The target is an HNH domain-containing protein from a Flavobacteriaceae bacterium: MIPICVNIGCTRKATKSGKHKFRPVCWKCHQASYGARPLEEGVTFAKKKYCENIDSRLGYKCTAHIPYSGALELDHIDGNQVNNKLNNIQTLCKVCHSYKSHKNEDYKKGRL

The starting binder is an antibody Fv: VH: QVQLVQSGGGVVQPGRSLKLSCLASGYDISDNFANWVKQRPGRGLEWIGRIFPEYNVIHYNQDFKDRFTISRDKSKNTLYLQMNSLRPEDTAVYYCAREKNNALQDWGQGTLVTVSS VL: DIQMTQSPSTLSASVGDRVTITCKASENILDLLSWYQQKPGKAPKLLIYGASTLHTGVPSRFSGSGSGTDFTLTISSLQPDDFATYYCGQGYSSTITFGQGTKVEVK

Predicted structure:
Amino acid sequence: MIPICVNIGCTRKATKSGKHKFRPVCWKCHQASYGARPLEEGVTFAKKKYCENIDSRLGYKCTAHIPYSGALELDHIDGNQVNNKLNNIQTLCKVCHSYKSHKNEDYKKGRL
Amino acid sequence: QVQLVQSGGGVVQPGRSLKLSCLASGYDISDNFANWVKQRPGRGLEWIGRIFPEYNVIHYNQDFKDRFTISRDKSKNTLYLQMNSLRPEDTAVYYCAREKNNALQDWGQGTLVTVSS
Amino acid sequence: DIQMTQSPSTLSASVGDRVTITCKASENILDLLSWYQQKPGKAPKLLIYGASTLHTGVPSRFSGSGSGTDFTLTISSLQPDDFATYYCGQGYSSTITFGQGTKVEVK
Repeated sequence: MIPICVNIGCTRKATKSGKHKFRPVCWKCHQASYGARPLEEGVTFAKKKYCENIDSRLGYKCTAHIPYSGALELDHIDGNQVNNKLNNIQTLCKVCHSYKSHKNEDYKKGRL
Repeated sequence: QVQLVQSGGGVVQPGRSLKLSCLASGYDISDNFANWVKQRPGRGLEWIGRIFPEYNVIHYNQDFKDRFTISRDKSKNTLYLQMNSLRPEDTAVYYCAREKNNALQDWGQGTLVTVSS
Repeated sequence: DIQMTQSPSTLSASVGDRVTITCKASENILDLLSWYQQKPGKAPKLLIYGASTLHTGVPSRFSGSGSGTDFTLTISSLQPDDFATYYCGQGYSSTITFGQGTKVEVK
């Protein structure tokens, strides 16, 4: 089951990035995020222009300087890469994303 | 349609405890901060605290941290406010609210708590 | 904590008037400012988030502006339904704070 691209107004399937792993966006939207092509008309990036952990949702406040959009990543709040509901998507800087992913991995190892 | 349905209020004596409930429907509480807000009769809004249920991260207004505890039950899609050692100045309407876009977007109907001696 | 100061505390106005309410934050909160409307006996209702973005279903006569520390809510032509108390709130800090409120009442 391949989830739909998380970008608002996009109907394309998200791109596989490994075994049972998906990018949150389709390939065309991925390329648009780097400026390799324009974003399709009627589509809006779901990625915010700031790290959402400025609200301290991870237990500390993000203070990172964000020099360009590539320093921000889309992340699945629940860690489920097939759950592309917009409410399950957050934008984190690379540092906060790394911390959140580490915490998820430790938590998953402890589950039955 | 997002709804927050509150319960658990009432009249209690000073020094007693109450636990307020906030049942969410139309969204998964795991996805957003949920907030508790106090409003005394004829007064403004006073933030109590919030919880990010997926990560169980809780922030408190320091004025309430000693006596009030925020919690949740993800399986019941329900948020809780435990209020201990109640005082007459805790007489107020208590709201739960869903946070989205850094704002309190969806509000419960409010629960009246009356603390009288 | 970030202090939010609203002005005025009370405002008397007539239907059709342009109403302006200001909110000042004690420190820079970017554009993470929201406006709420509350009528007696009811829960607050979100009007504006992100300083200037109208929440779904809010009439276009409401608008917000500002960034940093100084913010304004404007009602371009006051309607009978707009007599209420208005609050600003900041969502920048992990400890959310509200202004003290502005009551808009019939002149």

The site centres on target residues Ile54 to Lys61, mostly loop, and a second patch that includes Ile77, Asp78, Asn87 and Gln90. Binder residues carry the prefix H: (heavy) or L: (light) and are numbered sequentially along each chain; unprefixed residues belong to the target. All structures and outcomes are computed rather than measured, so every statement about binding is a prediction.

The starting design, as the current lead, first receives H:Phe33Ile, H:Arg50Lys and H:Phe52Leu. Both phenylalanines lie against Arg57, with H:Phe33 also touching Asp55 and H:Phe52 touching Ile77, while H:Arg50 hydrogen-bonds to the Asp55 backbone. This mutant underperforms by a wide margin in silico and yields no reliable pose. Aliphatic side chains may replace flat rings poorly against an arginine, although the lysine could also contribute.

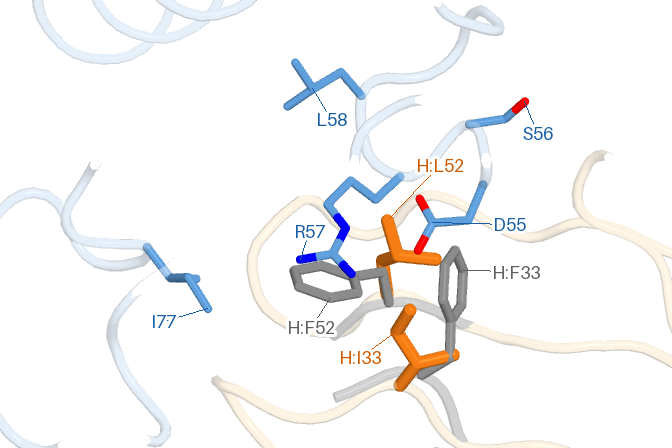
H:Phe33Ile and H:Phe52Leu are overlaid on the lead's pose, with old side chains gray, new ones orange, and target residues, including Asp55, Arg57 and Ile77, blue. The close-ups each come from a single predicted structure, whose polar contacts are dashed; a bond that most other predictions lack is treated as absent in the text.

H:Glu54Tyr, H:Val57Ile and H:His59Tyr all fall in CDR-H2. The glutamate rests on Ile77 and Asp78, the valine meets Arg57 and Gly59, and the histidine hydrogen-bonds to the Ser56 backbone. Predicted binding is essentially unchanged, so the lead stays. H:Tyr54 keeps the same partners, H:Ile57 exchanges Arg57 for Leu58, and H:Tyr59 adds a hydrogen bond to the Gly59 backbone. Elsewhere, H:Asp31 gains a hydrogen bond to Asn87 and H:Phe52 loses Ile77, so gains and losses may cancel.

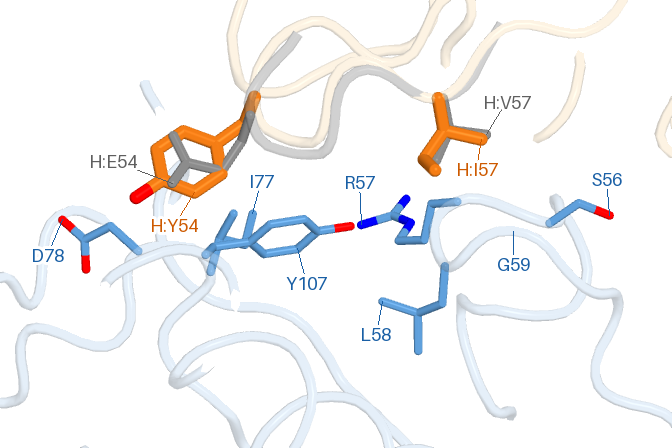
H:Val57Ile and H:Glu54Tyr appear with Arg57, Leu58, Gly59, Ile77 and Asp78.

The next mutant pairs H:Tyr55Ser with L:Tyr92Val. H:Tyr55 touches Leu58, Ile77 and Lys100 and hydrogen-bonds to Gln90 and the Ile77 backbone; L:Tyr92 lies against Lys61 and forms a backbone hydrogen bond with it. The pair underperforms severely in silico, with no dependable placement on the target. Serine is probably too short to span the tyrosine's partners, and valine offers Lys61 less surface.

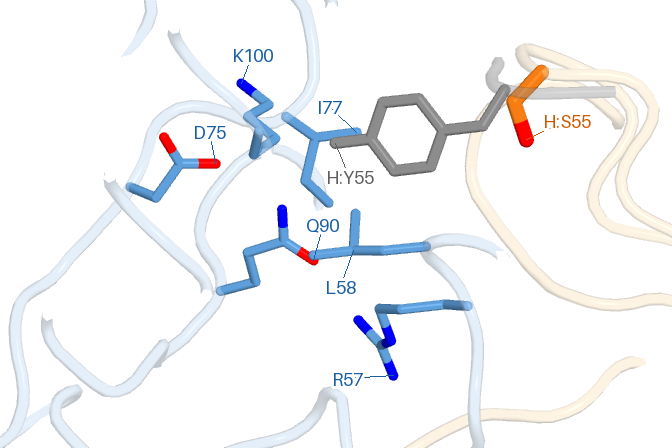
H:Tyr55Ser is shown among Leu58, Ile77, Gln90 and Lys100.

H:Tyr55Arg and L:Tyr92Phe revisit the same tyrosines, one bridging Leu58, Ile77 and Gln90, the other beside Lys61. In silico, the mutant greatly underperforms the lead, and its pose is uncertain. Phenylalanine preserves the light-chain ring, so suspicion falls on placing a positive arginine near Lys100, though neither substitution is tested alone.

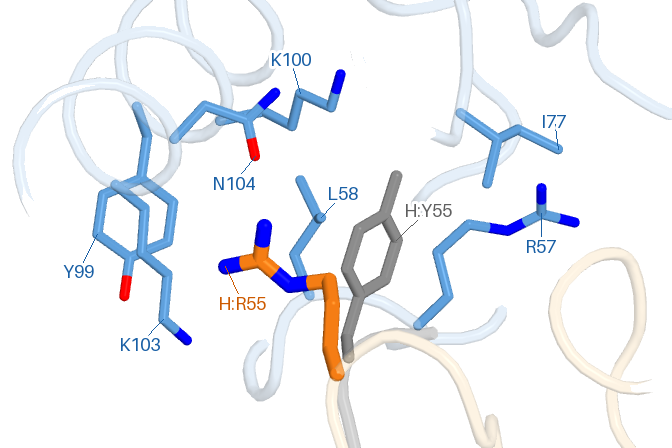
H:Tyr55Arg is overlaid on the lead's pose near Arg57, Ile77, Lys100 and Lys103.

H:Arg50Thr, H:Phe52Met and H:Tyr55Ile replace residues that engage the Asp55 backbone, Arg57 and the Ile77 patch, respectively. The result plainly underperforms in silico, and no trustworthy complex emerges. Threonine likely lacks the arginine's reach, and an isoleucine side chain cannot hydrogen-bond. The contacts do not explain why this loss is milder than the earlier ones.

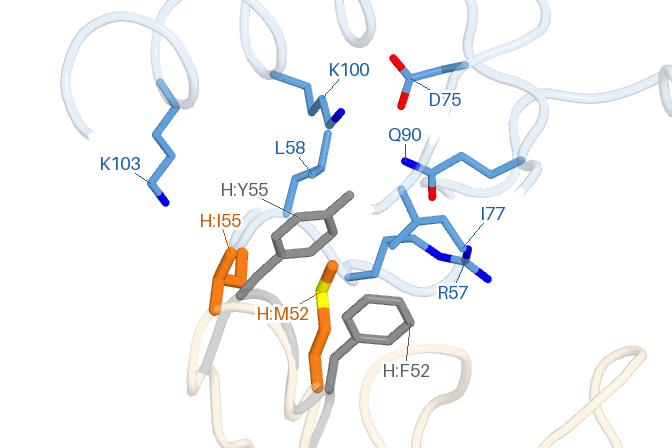
H:Tyr55Ile and H:Phe52Met are superimposed on the lead's pose beside Arg57, Leu58, Ile77 and Gln90.

H:Phe33Thr, H:Phe52Tyr and L:Tyr92Phe alter both rings on Arg57 and the ring on Lys61. Together they underperform heavily in silico, leaving the binding geometry unresolved. Lost aromatic surface at H:33 or a poorly accommodated hydroxyl at H:52 could be responsible, as could removal of the light-chain hydroxyl.

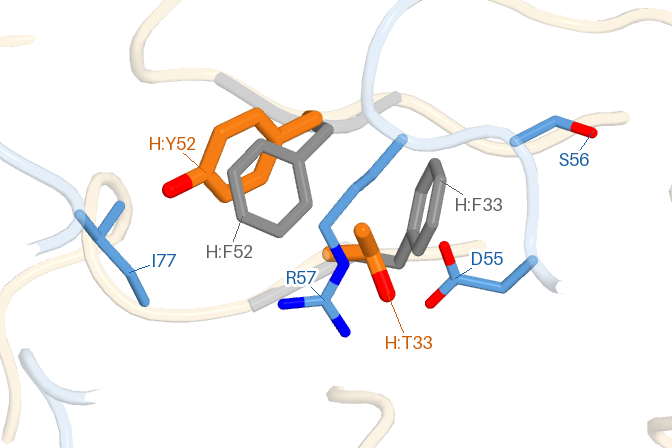
H:Phe52Tyr and H:Phe33Thr are overlaid on the lead's pose with Asp55, Ser56, Arg57 and Ile77.

Another mutant combines H:Phe52Asn, at the contact with Arg57 and Ile77, and H:Asn102Phe, at a CDR-H3 residue that hydrogen-bonds to Tyr50. It falls far short of the lead in silico and has no credible pose. A small polar amide probably cannot reproduce the packing of H:Phe52, and the effect of the new ring at H:102 cannot be separated from that.

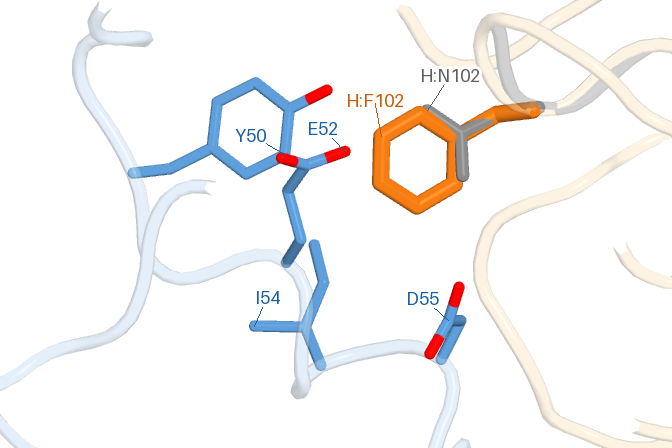
H:Asn102Phe is placed on the lead's pose near Tyr50, Ile54 and Asp55.

H:Glu54Tyr and H:His59Tyr return, now with H:Asn102Leu. In the lead, the glutamate touches Ile77 and Asp78, the histidine Ser56 and the asparagine Tyr50. This combination outperforms in silico and becomes the current lead. H:Leu102 trades the Tyr50 hydrogen bond for packing against Ile54 and Asp55. H:Tyr54 retains its neighbours without a negative charge beside Asp78, and H:Tyr59 keeps the Ser56 bond while reaching Gly59. H:Tyr55 also gains Arg57, while H:Phe52 loses Ile77. Since both tyrosines appeared in a neutral mutant, the leucine's hydrophobic contact is the likeliest source of the gain, although that earlier mutant also differed at H:57.

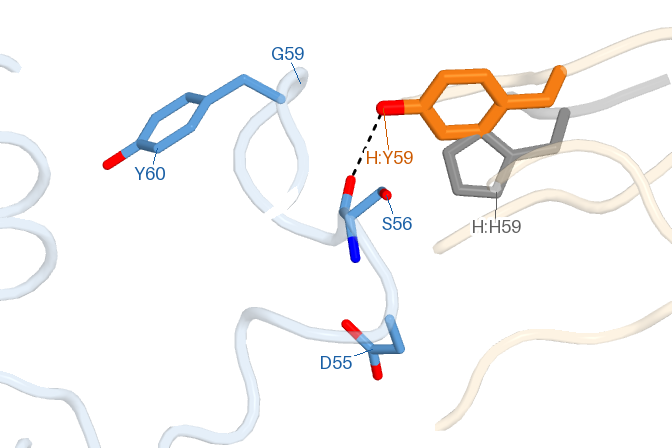
H:His59Tyr appears with Asp55, Ser56, Gly59 and Tyr60.

On this background come H:Asp28Tyr, H:Arg50Asn and H:Phe52Val. The aspartate has no persistent target contact, the arginine bonds to the Asp55 backbone, and the phenylalanine leans on Arg57. The mutant underperforms sharply in silico and cannot be placed with confidence. The shorter side chains at H:50 and H:52 plausibly fail to reach the target.

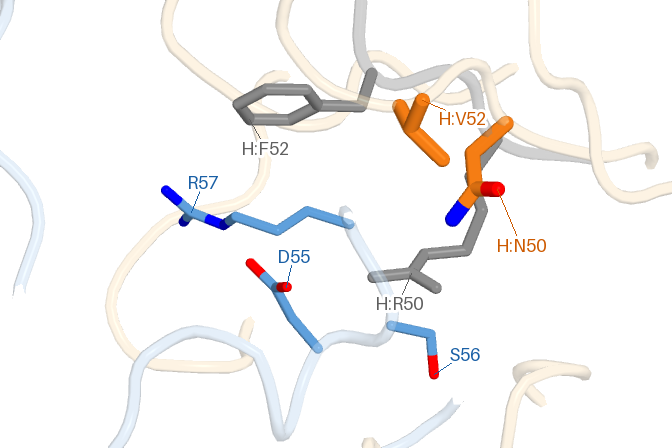
H:Arg50Asn and H:Phe52Val are overlaid on the lead's pose beside Asp55, Ser56 and Arg57.

H:Tyr55Ile is next paired with H:Leu102Ile. The tyrosine now contacts Arg57, Leu58, Lys100 and Tyr107 while bonding to Ile77 and Gln90, and the leucine covers Ile54 and Asp55. Predicted binding drops steeply, with no well-defined pose. Loss of the tyrosine's ring and hydroxyl is a likely cause, though branching nearer the backbone at H:102 may also disturb packing.

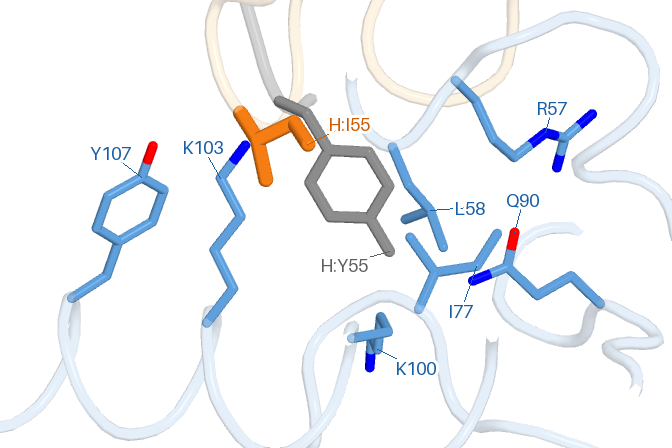
H:Tyr55Ile is shown with Arg57, Leu58, Ile77, Gln90, Lys100 and Tyr107.

H:Arg50Tyr and H:Val57Leu change the hydrogen-bond donor to the Asp55 backbone and the valine against Arg57 and Gly59. By a large margin, the mutant underperforms in silico, and its contacts cannot be assigned reliably. A rigid phenol may be unable to reproduce the arginine's bonding geometry; the leucine's share is unknown.

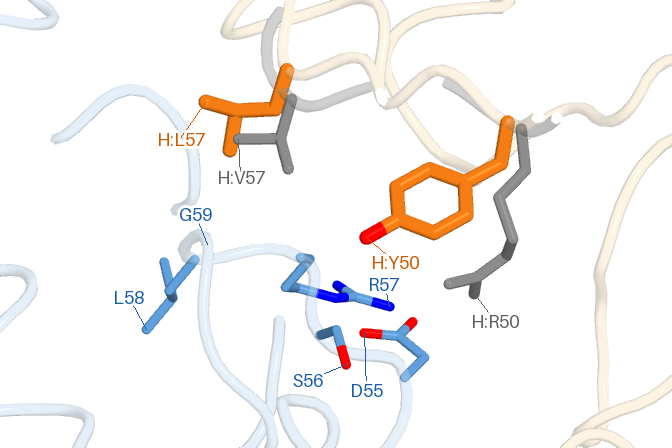
H:Val57Leu and H:Arg50Tyr are superimposed on the lead's pose along Asp55 to Gly59.

H:Phe52Arg, H:Tyr55Leu and L:Tyr92Phe replace the ring on Arg57, the tyrosine bonded to Ile77 and Gln90, and the tyrosine on Lys61. This set strongly underperforms in silico, without a convincing pose. The new arginine would face Arg57, suggesting repulsion, and leucine cannot supply the tyrosine's side-chain hydrogen bonds.

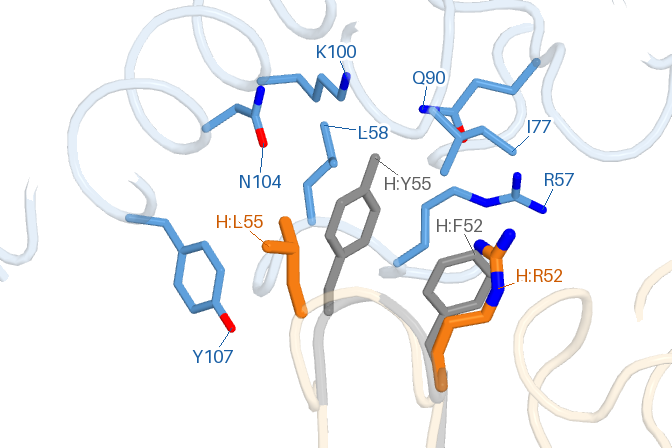
H:Tyr55Leu and H:Phe52Arg appear with Arg57, Leu58, Ile77 and Gln90.

H:Phe52Asp changes the same Arg57 contact, alongside L:Ser94His at a residue that only grazes Ser56. The computed outcome is far below the lead, and the pose is indeterminate. Although aspartate could in principle pair with Arg57, opposite charge may not compensate for the missing ring. The larger histidine could also crowd the loop.

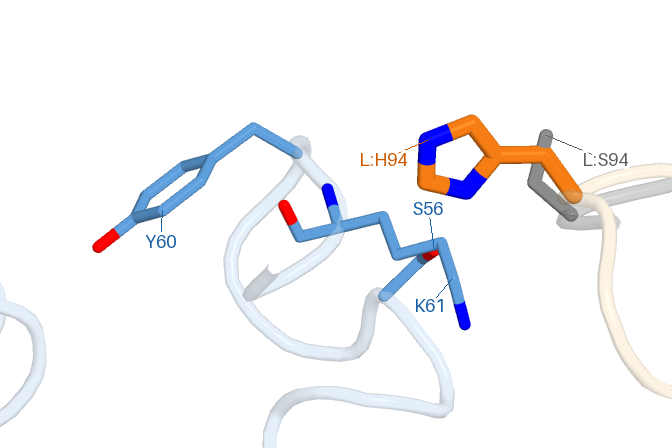
L:Ser94His is overlaid on the lead's pose near Ser56, Tyr60 and Lys61.

H:Asp31Phe and H:Val57Ile replace a CDR-H1 aspartate that hydrogen-bonds to Asn87 and the valine beside Arg57 and Gly59. The mutant outperforms by a wide margin in silico, and both substitutions enter the current lead. H:Phe31 gives up the hydrogen bond but lies against both Asn87 and Ile77. H:Ile57 adds Leu58 to the valine's partners, and H:Phe52 regains Ile77. Fuller burial of hydrophobic Ile77 and Leu58 probably explains the gain, though neither substitution is isolated.

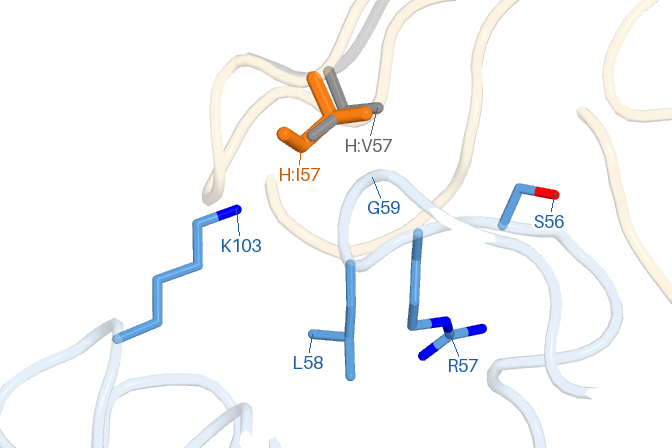
H:Val57Ile is shown with Ser56, Arg57, Leu58, Gly59 and Lys103.

H:Asn32Gln, H:Asn101Val and L:Ile96Gln follow. Of the original residues, only H:Asn101 reaches the target, brushing Tyr50. The mutant roughly matches the lead in silico and is not retained. None of the new side chains makes a lasting contact, which probably explains the indifference, although H:Phe31 picks up Asn88.

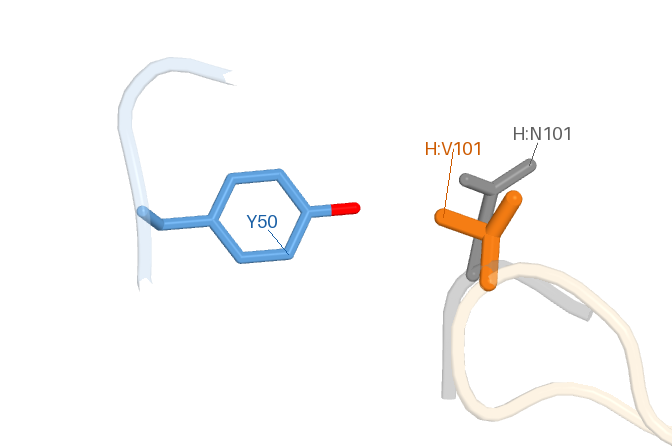
H:Asn101Val appears with Tyr50.

The best design carries H:Asp31Phe, H:Glu54Tyr, H:Val57Ile, H:His59Tyr and H:Asn102Leu. It far outperforms the start in silico and has a confidently modelled interface.

Its sequence is: VH: QVQLVQSGGGVVQPGRSLKLSCLASGYDISFNFANWVKQRPGRGLEWIGRIFPYYNIIYYNQDFKDRFTISRDKSKNTLYLQMNSLRPEDTAVYYCAREKNLALQDWGQGTLVTVSS VL: DIQMTQSPSTLSASVGDRVTITCKASENILDLLSWYQQKPGKAPKLLIYGASTLHTGVPSRFSGSGSGTDFTLTISSLQPDDFATYYCGQGYSSTITFGQGTKVEVK

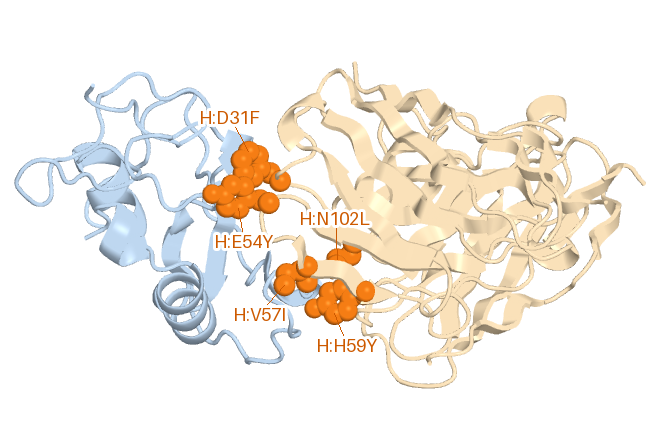
The whole complex shows the target in pale blue, the binder in pale orange and the substituted side chains as orange spheres.

For this target, the predictions favor keeping a largely aromatic core: H:Phe33 and H:Phe52 against Arg57, H:Arg50 bonded to the Asp55 backbone, H:Tyr55 linking Leu58, Ile77 and Gln90, and L:Tyr92 on Lys61. Every mutant that alters this group underperforms, although always with several substitutions at once, so individual contributions remain inferred.

Around that core, they favor hydrophobic coverage, with phenylalanine at H:31 over Ile77, isoleucine at H:57 over Leu58 and leucine at H:102 over Ile54, even at the cost of peripheral hydrogen bonds. Tyrosines fit at H:54 and H:59, without a demonstrated benefit of their own. The predictions argue against shrinking the core rings, putting a charge at H:52 or H:55, or replacing H:Arg50.